Q: The target is a MerR-family DNA-binding transcriptional regulator from Actinomycetota: MDETGKLLQIGDVAERVGLSLRTVRYYEEQGLLTPESRTAGGFRLFSELQVDRLALIKQMKPLGFTIQEMRELLDARDQLQAAGPDARAAARELLSRYADDAAKRCAKLQEQLRQAEGLADQLRAEAG

The starting binder is a nanobody, numbered sequentially along its chain: EVQLVESGGGLVQAGGSLRLSCVASGITGSLFNAAWYRQPPGNERDWVATILLLDTNLADSVKGRFTVSRDNAKNTLYLQMNSLEPEDTATYYCWDFIRRIWGQGTLVTVSS

Modelled complex:
Amino acid sequence: MDETGKLLQIGDVAERVGLSLRTVRYYEEQGLLTPESRTAGGFRLFSELQVDRLALIKQMKPLGFTIQEMRELLDARDQLQAAGPDARAAARELLSRYADDAAKRCAKLQEQLRQAEGLADQLRAEAG
Amino acid sequence: EVQLVESGGGLVQAGGSLRLSCVASGITGSLFNAAWYRQPPGNERDWVATILLLDTNLADSVKGRFTVSRDNAKNTLYLQMNSLEPEDTATYYCWDFIRRIWGQGTLVTVSS
């Protein structure tokens, strides 16, 4: 076995990552998901790779990444796996810049966490 | 080298419980975005549960019976399986969404 080959309808995709159907549909409209095929009845089918993309989107969104930034990052990850050497090199450079950016956003969240914990401690002491 | 190793499988009677573990080694950081899958004998691999940074999601067929958790200090994910039934018999695999790697699997056999 290599990877799962099961094709999923959009509702199954949404269920697996705990997002509303409306949210997943929005990300599809924004080009963050790409259907693999359609059923005879016209329903879109997605590979399980699209669940992976959504899982990453859920990690990036709280860091404040925009739709465009997420698209660029996801496309670069795809280029690392499928493209020729020049495209992979460009993708690595882009991912390196996003890794730096993500690190800065993480540091900002860590500071906010420290301040929030201080507030929680103060309130707990007041309640007494 | 990044590896996922599942353990905790075995033979159990219907109604029993098992806890599976998935230990990640060779990674920097934690195993944040992962899933449990299972492959019943002679069948395709089916999704069981997803564990993400802030939430978990379970397949309808296991809701109320299975739970997922993580221990970040040990880089370990858990699948707690209660009220096991013979249809839960399968090889259970863990999957890392980010690194796109599978574990080797651990066999669970539920006898009636």
């Amino acid at each position: 076995m290599d990877e799962t080959g099961k094709l999923l309808q959009i509702g199954d995709v949404a269920e697996r990552v705990g997002l509303s159907l409306r949210t997943v549909r929005y990300y599809e409209e924004q080009g963050l998901l790409t259907p693999e095929s359609r059923t005879a009845g016209g329903f879109r089918l997605f590979s399980e790779l699209q669940v992976d993309r959504l899982a990453l989107i859920k990690q990036m969104k709280p860091l404040g990444f925009t739709i465009q930034e997420m698209r660029e990052l996801l496309d670069a990850r795809d280029q690392l796996q499928a493209a020729g050497p020049d495209a992979r090199a460009a993708a690595r450079e882009l991912l390196s810049r996003y890794a730096d950016d993500a690190a800065k956003r993480c540091a900002k969240l860590q500071e906010q966490l420290r301040q929030a914990e201080g507030l929680a401690d103060q309130l707990r002491a007041e309640a007494g | 080298e990044v590896q996922l190793v599942e353990s905790g499988g075995g033979l159990v009677q219907a109604g029993g419980s098992l806890r599976l573990s998935c230990v990640a080694s060779g990674i920097t950081g934690s195993l944040f975005n992962a899933a449990w899958y299972r492959q019943p004998p002679g069948n395709e691999r089916d999704w069981v549960a997803t564990i993400l940074l802030l939430d978990t999601n379970l397949a309808d067929s296991v809701k109320g019976r299975f739970t997922v958790s993580r221990d970040n200090a040990k880089n370990t994910l858990y699948l707690q399986m209660n009220s096991l039934e013979p249809e839960d018999t399968a090889t259970y695999y863990c999957w890392d969404f980010i690194r796109r790697i599978w574990g080797q699997g651990t066999l669970v056999t539920v006898s009636s």

Where do they meet?

A: On a largely helical surface, including the target's Arg16, Asp52, Ala55, Lys58, Gln59 and Arg77. All structures and binding effects here are predictions from modelled interfaces, not measurements.

Q: The binder's CDR3 Arg100 salt-bridges the target's Asp52, hydrogen-bonds to Gln81, touches Leu49 and lies near the like-charged Arg77. Could R100W give a tighter hold?

A: No, the predicted hold is looser, so the starting sequence remains the working design. The variant has no reliable placement, perhaps because tryptophan cannot replace the salt bridge.

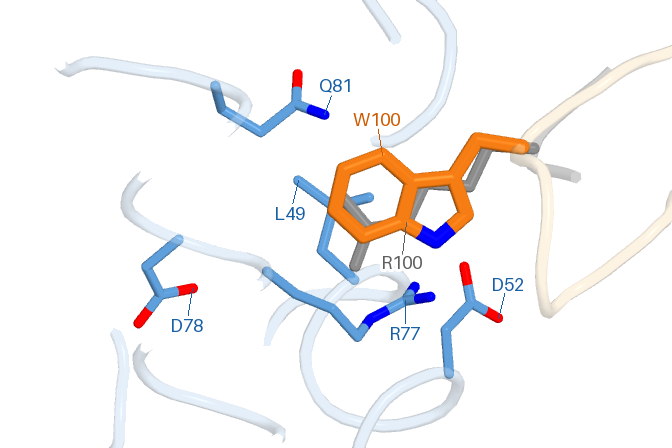
R100W, with the old side chain gray, the new one orange, and target residues including Asp52, Arg77 and Gln81 blue. Here and below, any dashes link polar atoms that lie close in one sampled model; the text goes by what most predictions agree on, which may be fewer bonds.

Q: The binder's Ile98, in CDR3, makes a backbone hydrogen bond to the target's Arg77. Does I98L damage the interface?

A: No, it is predicted to benefit binding, and it is kept. The bond persists, while the binder's Trp95 gains the target's Asp52 and the binder's Arg100 pairs with the target's Asp78. Leucine's different branching may let the loop settle better.

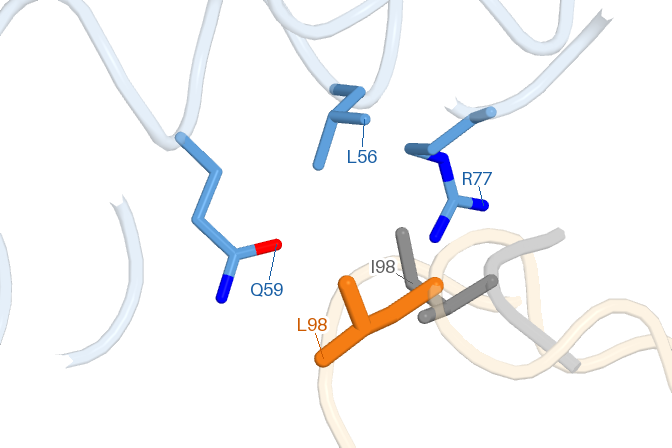
I98L beside the target's Leu56, Gln59 and Arg77.

Q: Next door, the binder's Phe97 rests against the target's Asp52 and Ala55. Does F97M leave binding better or worse?

A: Better, by prediction, and it joins I98L in the working design. Methionine keeps those contacts and reaches the target's Val51, although the bridge to Asp78 goes. A flexible hydrophobic chain probably follows this helix better than a rigid ring.

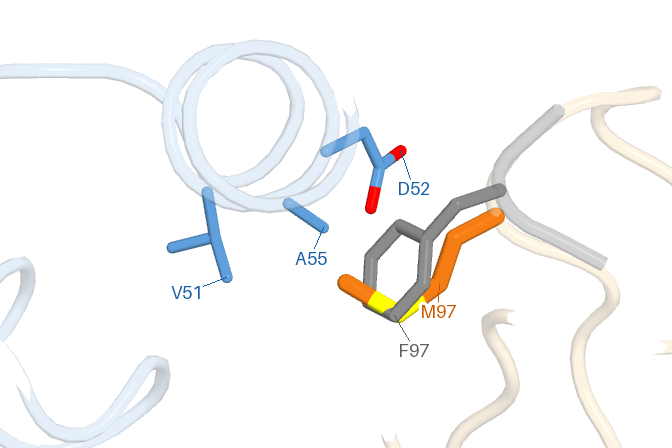
F97M beside the target's Val51, Asp52 and Ala55.

Q: The binder's CDR2 Thr50 hydrogen-bonds to the backbone of the target's Arg16. What happens to binding with T50N?

A: Predicted binding decreases. Asparagine keeps the bond, but the binder's Asn33 and Met97 lose their packing against the target's Ala55, suggesting that it disturbs the neighbouring fit.

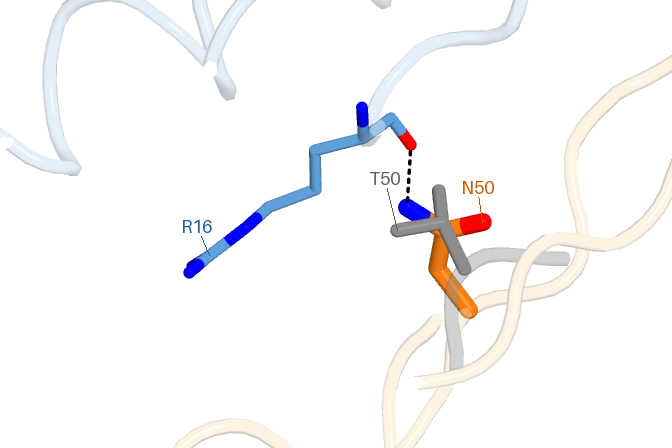
T50N beside the target's Arg16.

Q: Could T50A, at that same threonine bonded to the target's Arg16, tighten the hold?

A: No, the predicted hold is far looser, with no dependable binding arrangement. Alanine lacks the hydroxyl, which may help position the binder.

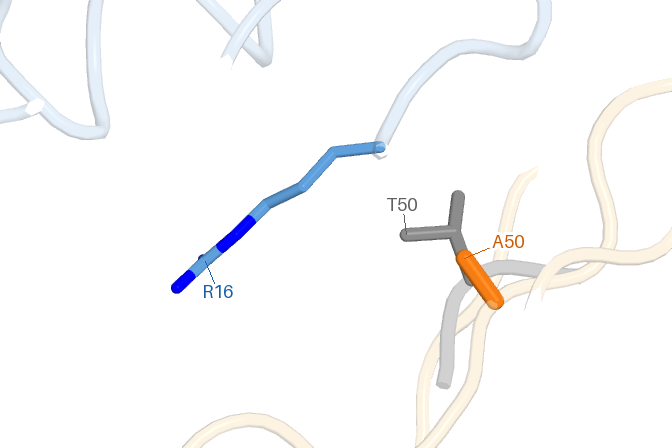
T50A beside the target's Arg16.

Q: The binder's CDR1 Phe32 only grazes the target's Gln59. Does F32Y harm the interface?

A: No, predicted binding holds about level, and phenylalanine stays. Tyrosine brushes Gln59 just as lightly, so its hydroxyl seems to add nothing useful.

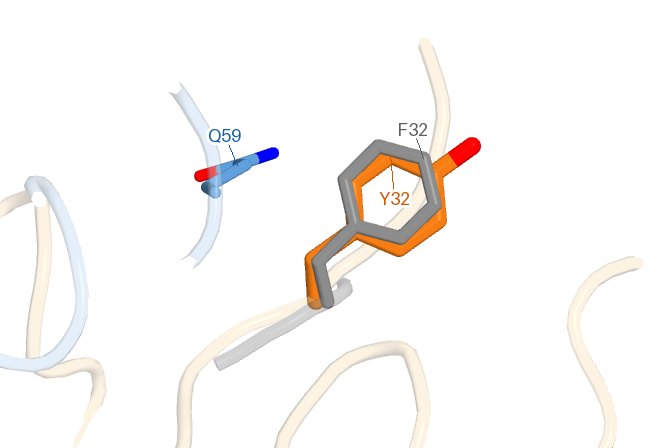
F32Y beside the target's Gln59.

Q: Back at the binder's Thr50 and its bond to the target's Arg16, is T50S better or worse than the working design?

A: Far worse, in the prediction. Serine keeps the bond, but contacts shift elsewhere, and the binder loses Asn33's hydrogen bond to the target's Gln59 and Asp46's salt bridge to the target's Lys6. A hydroxyl alone appears insufficient, so threonine's shape may matter too.

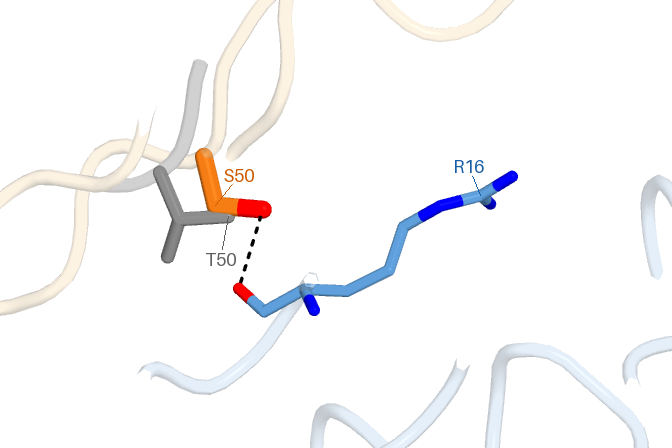
T50S beside the target's Arg16.

Q: The binder's CDR2 Asn57 lies against the target's Arg16. What does N57D do to binding?

A: Predicted binding drops sharply, and the variant finds no convincing position. Aspartate might seem to suit an arginine, but the target's nearby Glu15 could repel it.

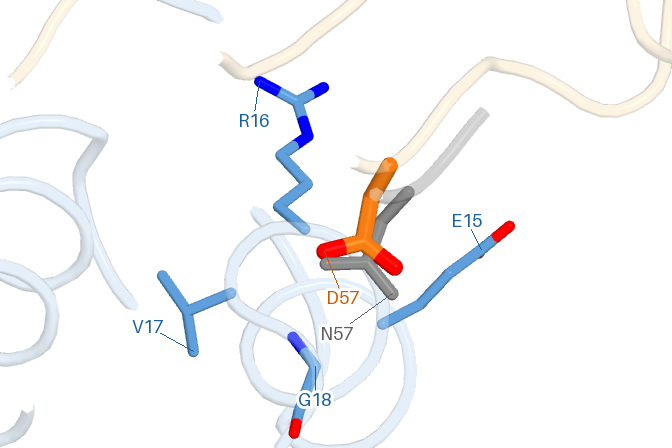
N57D beside the target's Glu15, Arg16, Val17 and Gly18.

Q: The binder's CDR2 Asp55 forms a salt bridge with the target's Lys58. Could D55I strengthen the hold?

A: No, a much weaker hold is predicted, and the placement is uncertain. Isoleucine offers the lysine no opposite charge, which plausibly removes an anchor.

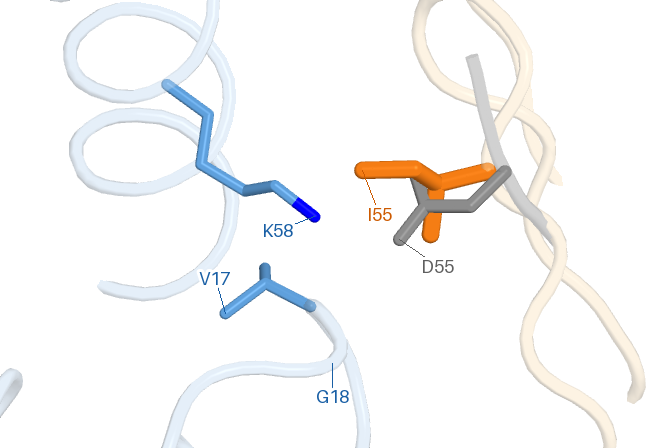
D55I laid onto the earlier design's pose, beside the target's Val17, Gly18 and Lys58.

Q: Does T50V, replacing the binder threonine that bonds to the target's Arg16 backbone, damage the interface?

A: Yes, predicted binding suffers badly, with no trustworthy pose. Valine has threonine's shape without its hydroxyl. Taken with the other substitutions, this suggests that this arrangement needs both shape and hydrogen bonding.

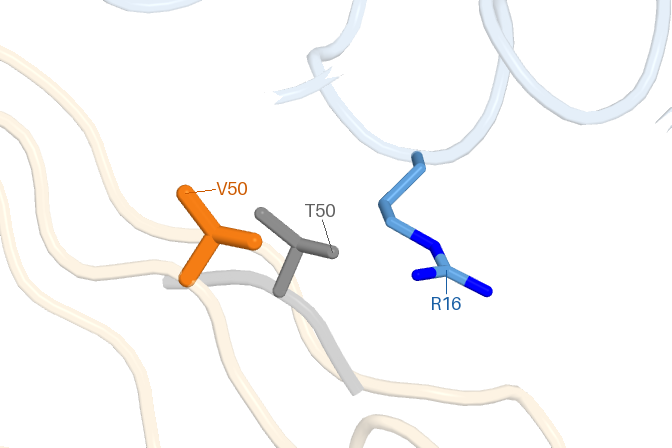
T50V beside the target's Arg16.

Q: The binder's CDR1 Asn33 touches the target's Ala55 and hydrogen-bonds to its backbone and to Gln59. Is N33Y better or worse?

A: Far worse, as modelled. Tyrosine leans against the target's Gln59 but makes neither hydrogen bond, apparently gaining too little in exchange.

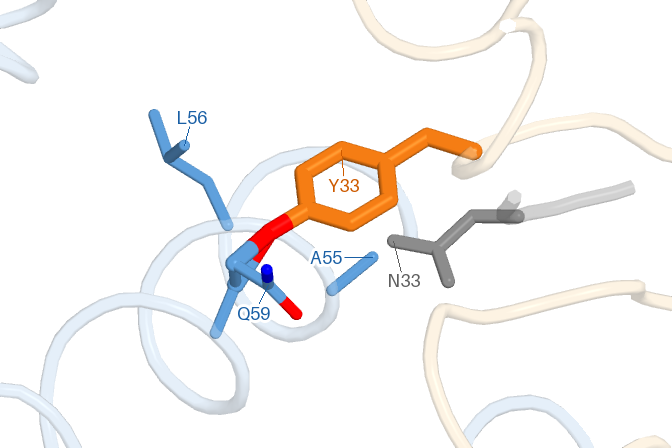
N33Y beside the target's Ala55, Leu56 and Gln59.

Q: Suppose D55S replaces the binder aspartate paired with the target's Lys58. What happens to binding?

A: It falls steeply in the prediction, and no credible pose emerges. Small, polar serine fares poorly just as isoleucine does, pointing to the negative charge as what matters.

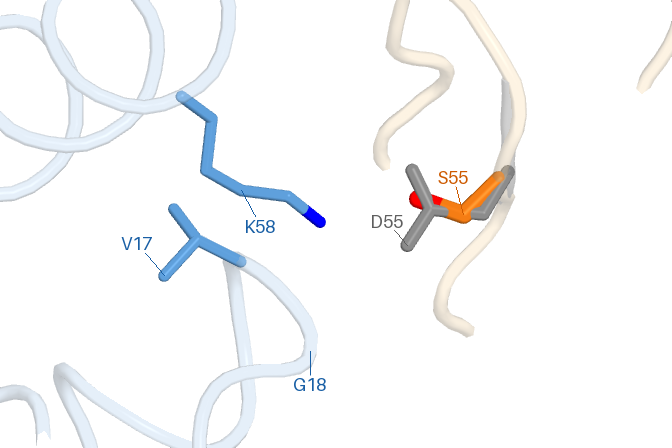
D55S laid onto the earlier design's pose, beside the target's Val17, Gly18 and Lys58.

Q: In the working design, the binder's Arg100 sits near the target's positively charged Arg77. Could R100S tighten the hold?

A: No, the predicted hold is much looser. Serine hardly reaches Arg77. Removing a like charge ought to help, so these contacts do not explain the loss.

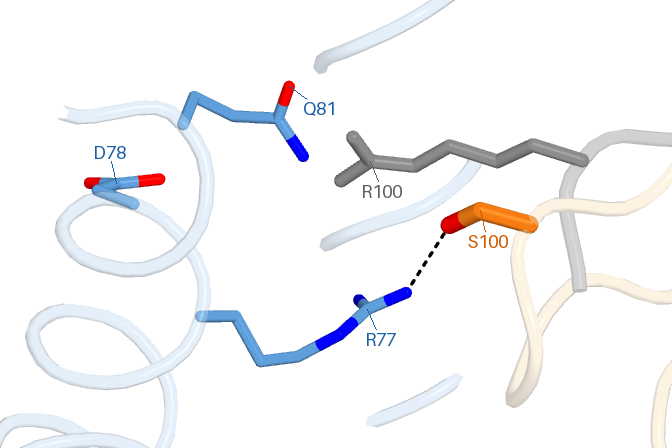
R100S beside the target's Arg77, Asp78 and Gln81.

Q: The binder's Met97 lies along the target's Val51, Asp52 and Ala55. Does M97K hurt the interface?

A: Yes, predicted binding suffers greatly. Lysine salt-bridges the target's Asp52 but loses Val51 and Ala55. Hydrophobic contact seems worth more here than a charge pair.

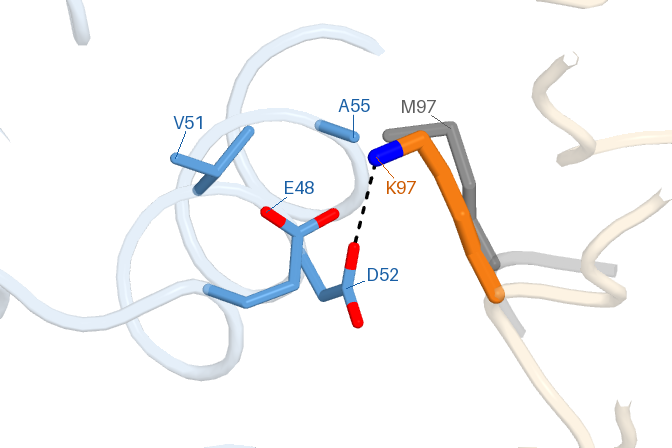
M97K beside the target's Glu48, Val51, Asp52 and Ala55.

Q: The binder's Asn33 still hydrogen-bonds to the target's Ala55 backbone and Gln59. Does N33F leave binding better or worse?

A: Better, by prediction, and it is carried forward. The pose shifts, and the ring nestles against the target's Leu56, Gln59 and Ala99, while the binder's Phe32 reaches the target's Ala99 and Ala103. This new hydrophobic contact appears to outweigh lost polar ones, including the binder's Thr50 bond to the target's Arg16. Tyrosine's hydroxyl may be too costly to bury there.

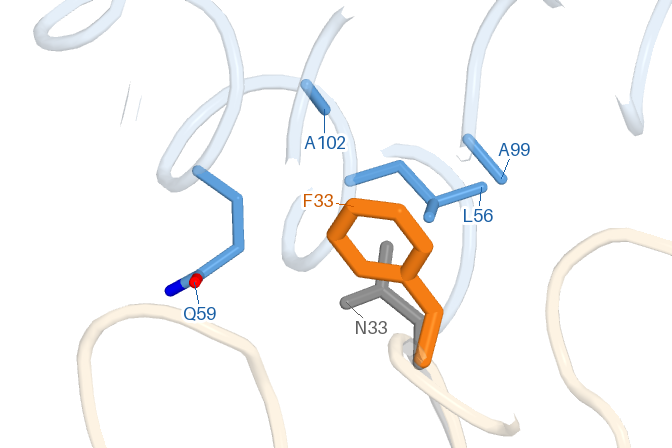
N33F, with the old binder laid onto the new pose, beside the target's Leu56, Gln59, Ala99 and Ala102.

Q: The binder's CDR3 Arg99 touches the target's Arg92, bonds to it through the backbone, and hydrogen-bonds to Ser96. What happens to binding with R99I?

A: Predicted binding stays about the same, so arginine remains. Isoleucine keeps the target's Arg92 contacts and trades the Ser96 bond for contact with Leu95, seemingly an even exchange.

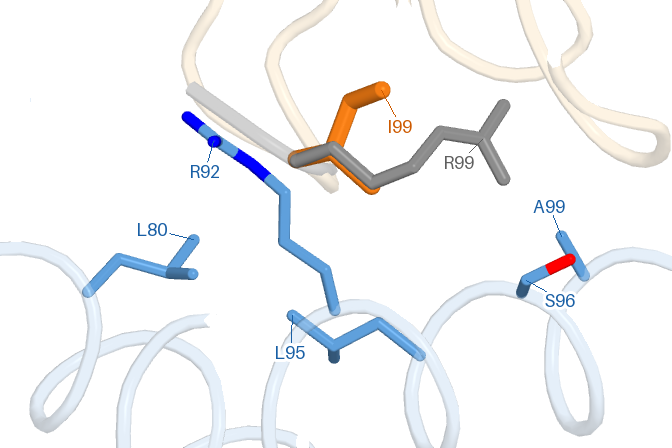
R99I beside the target's Arg92, Leu95 and Ser96.

Q: Which design is best overall?

A: The one with the mutations I98L, F97M and N33F, predicted to bind far better than the start, with a confidently modelled interface: EVQLVESGGGLVQAGGSLRLSCVASGITGSLFFAAWYRQPPGNERDWVATILLLDTNLADSVKGRFTVSRDNAKNTLYLQMNSLEPEDTATYYCWDMLRRIWGQGTLVTVSS

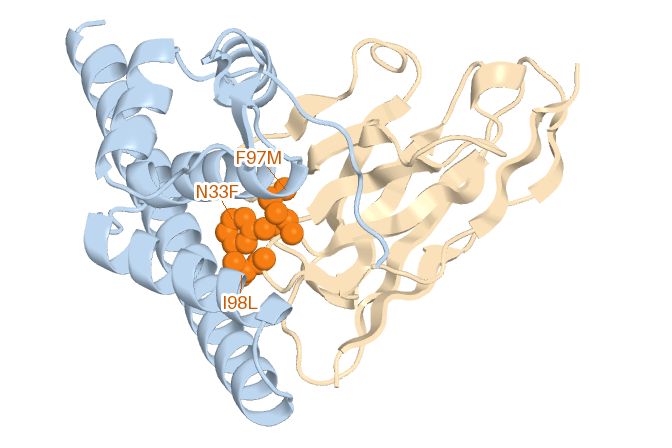
The final complex, with the target pale blue, the binder pale orange and the mutated side chains as orange spheres.

Q: What does this target want from a binder?

A: The predictions favor a hydrophobic centre. The binder's Phe33, Met97 and Leu98 gather around the target's Leu56, with Met97 also covering Ala55 and Leu98 reaching Leu73 and Leu95. Around it, they favor a negative charge at binder position 55 for the target's Lys58, neutral Asn57 beside the target's Arg16, and Arg100, which ends up hydrogen-bonded to the target's Gln81 and Arg77 backbone.

They disfavor tyrosine at binder position 33, lysine at 97, aspartate at 57, isoleucine or serine at 55, and tryptophan or serine at 100. Threonine is preferred at 50, and position 32 tolerates tyrosine. All those comparisons precede the pose shift, however, and may not carry over. In the final pose, position 99 accepts either arginine or isoleucine.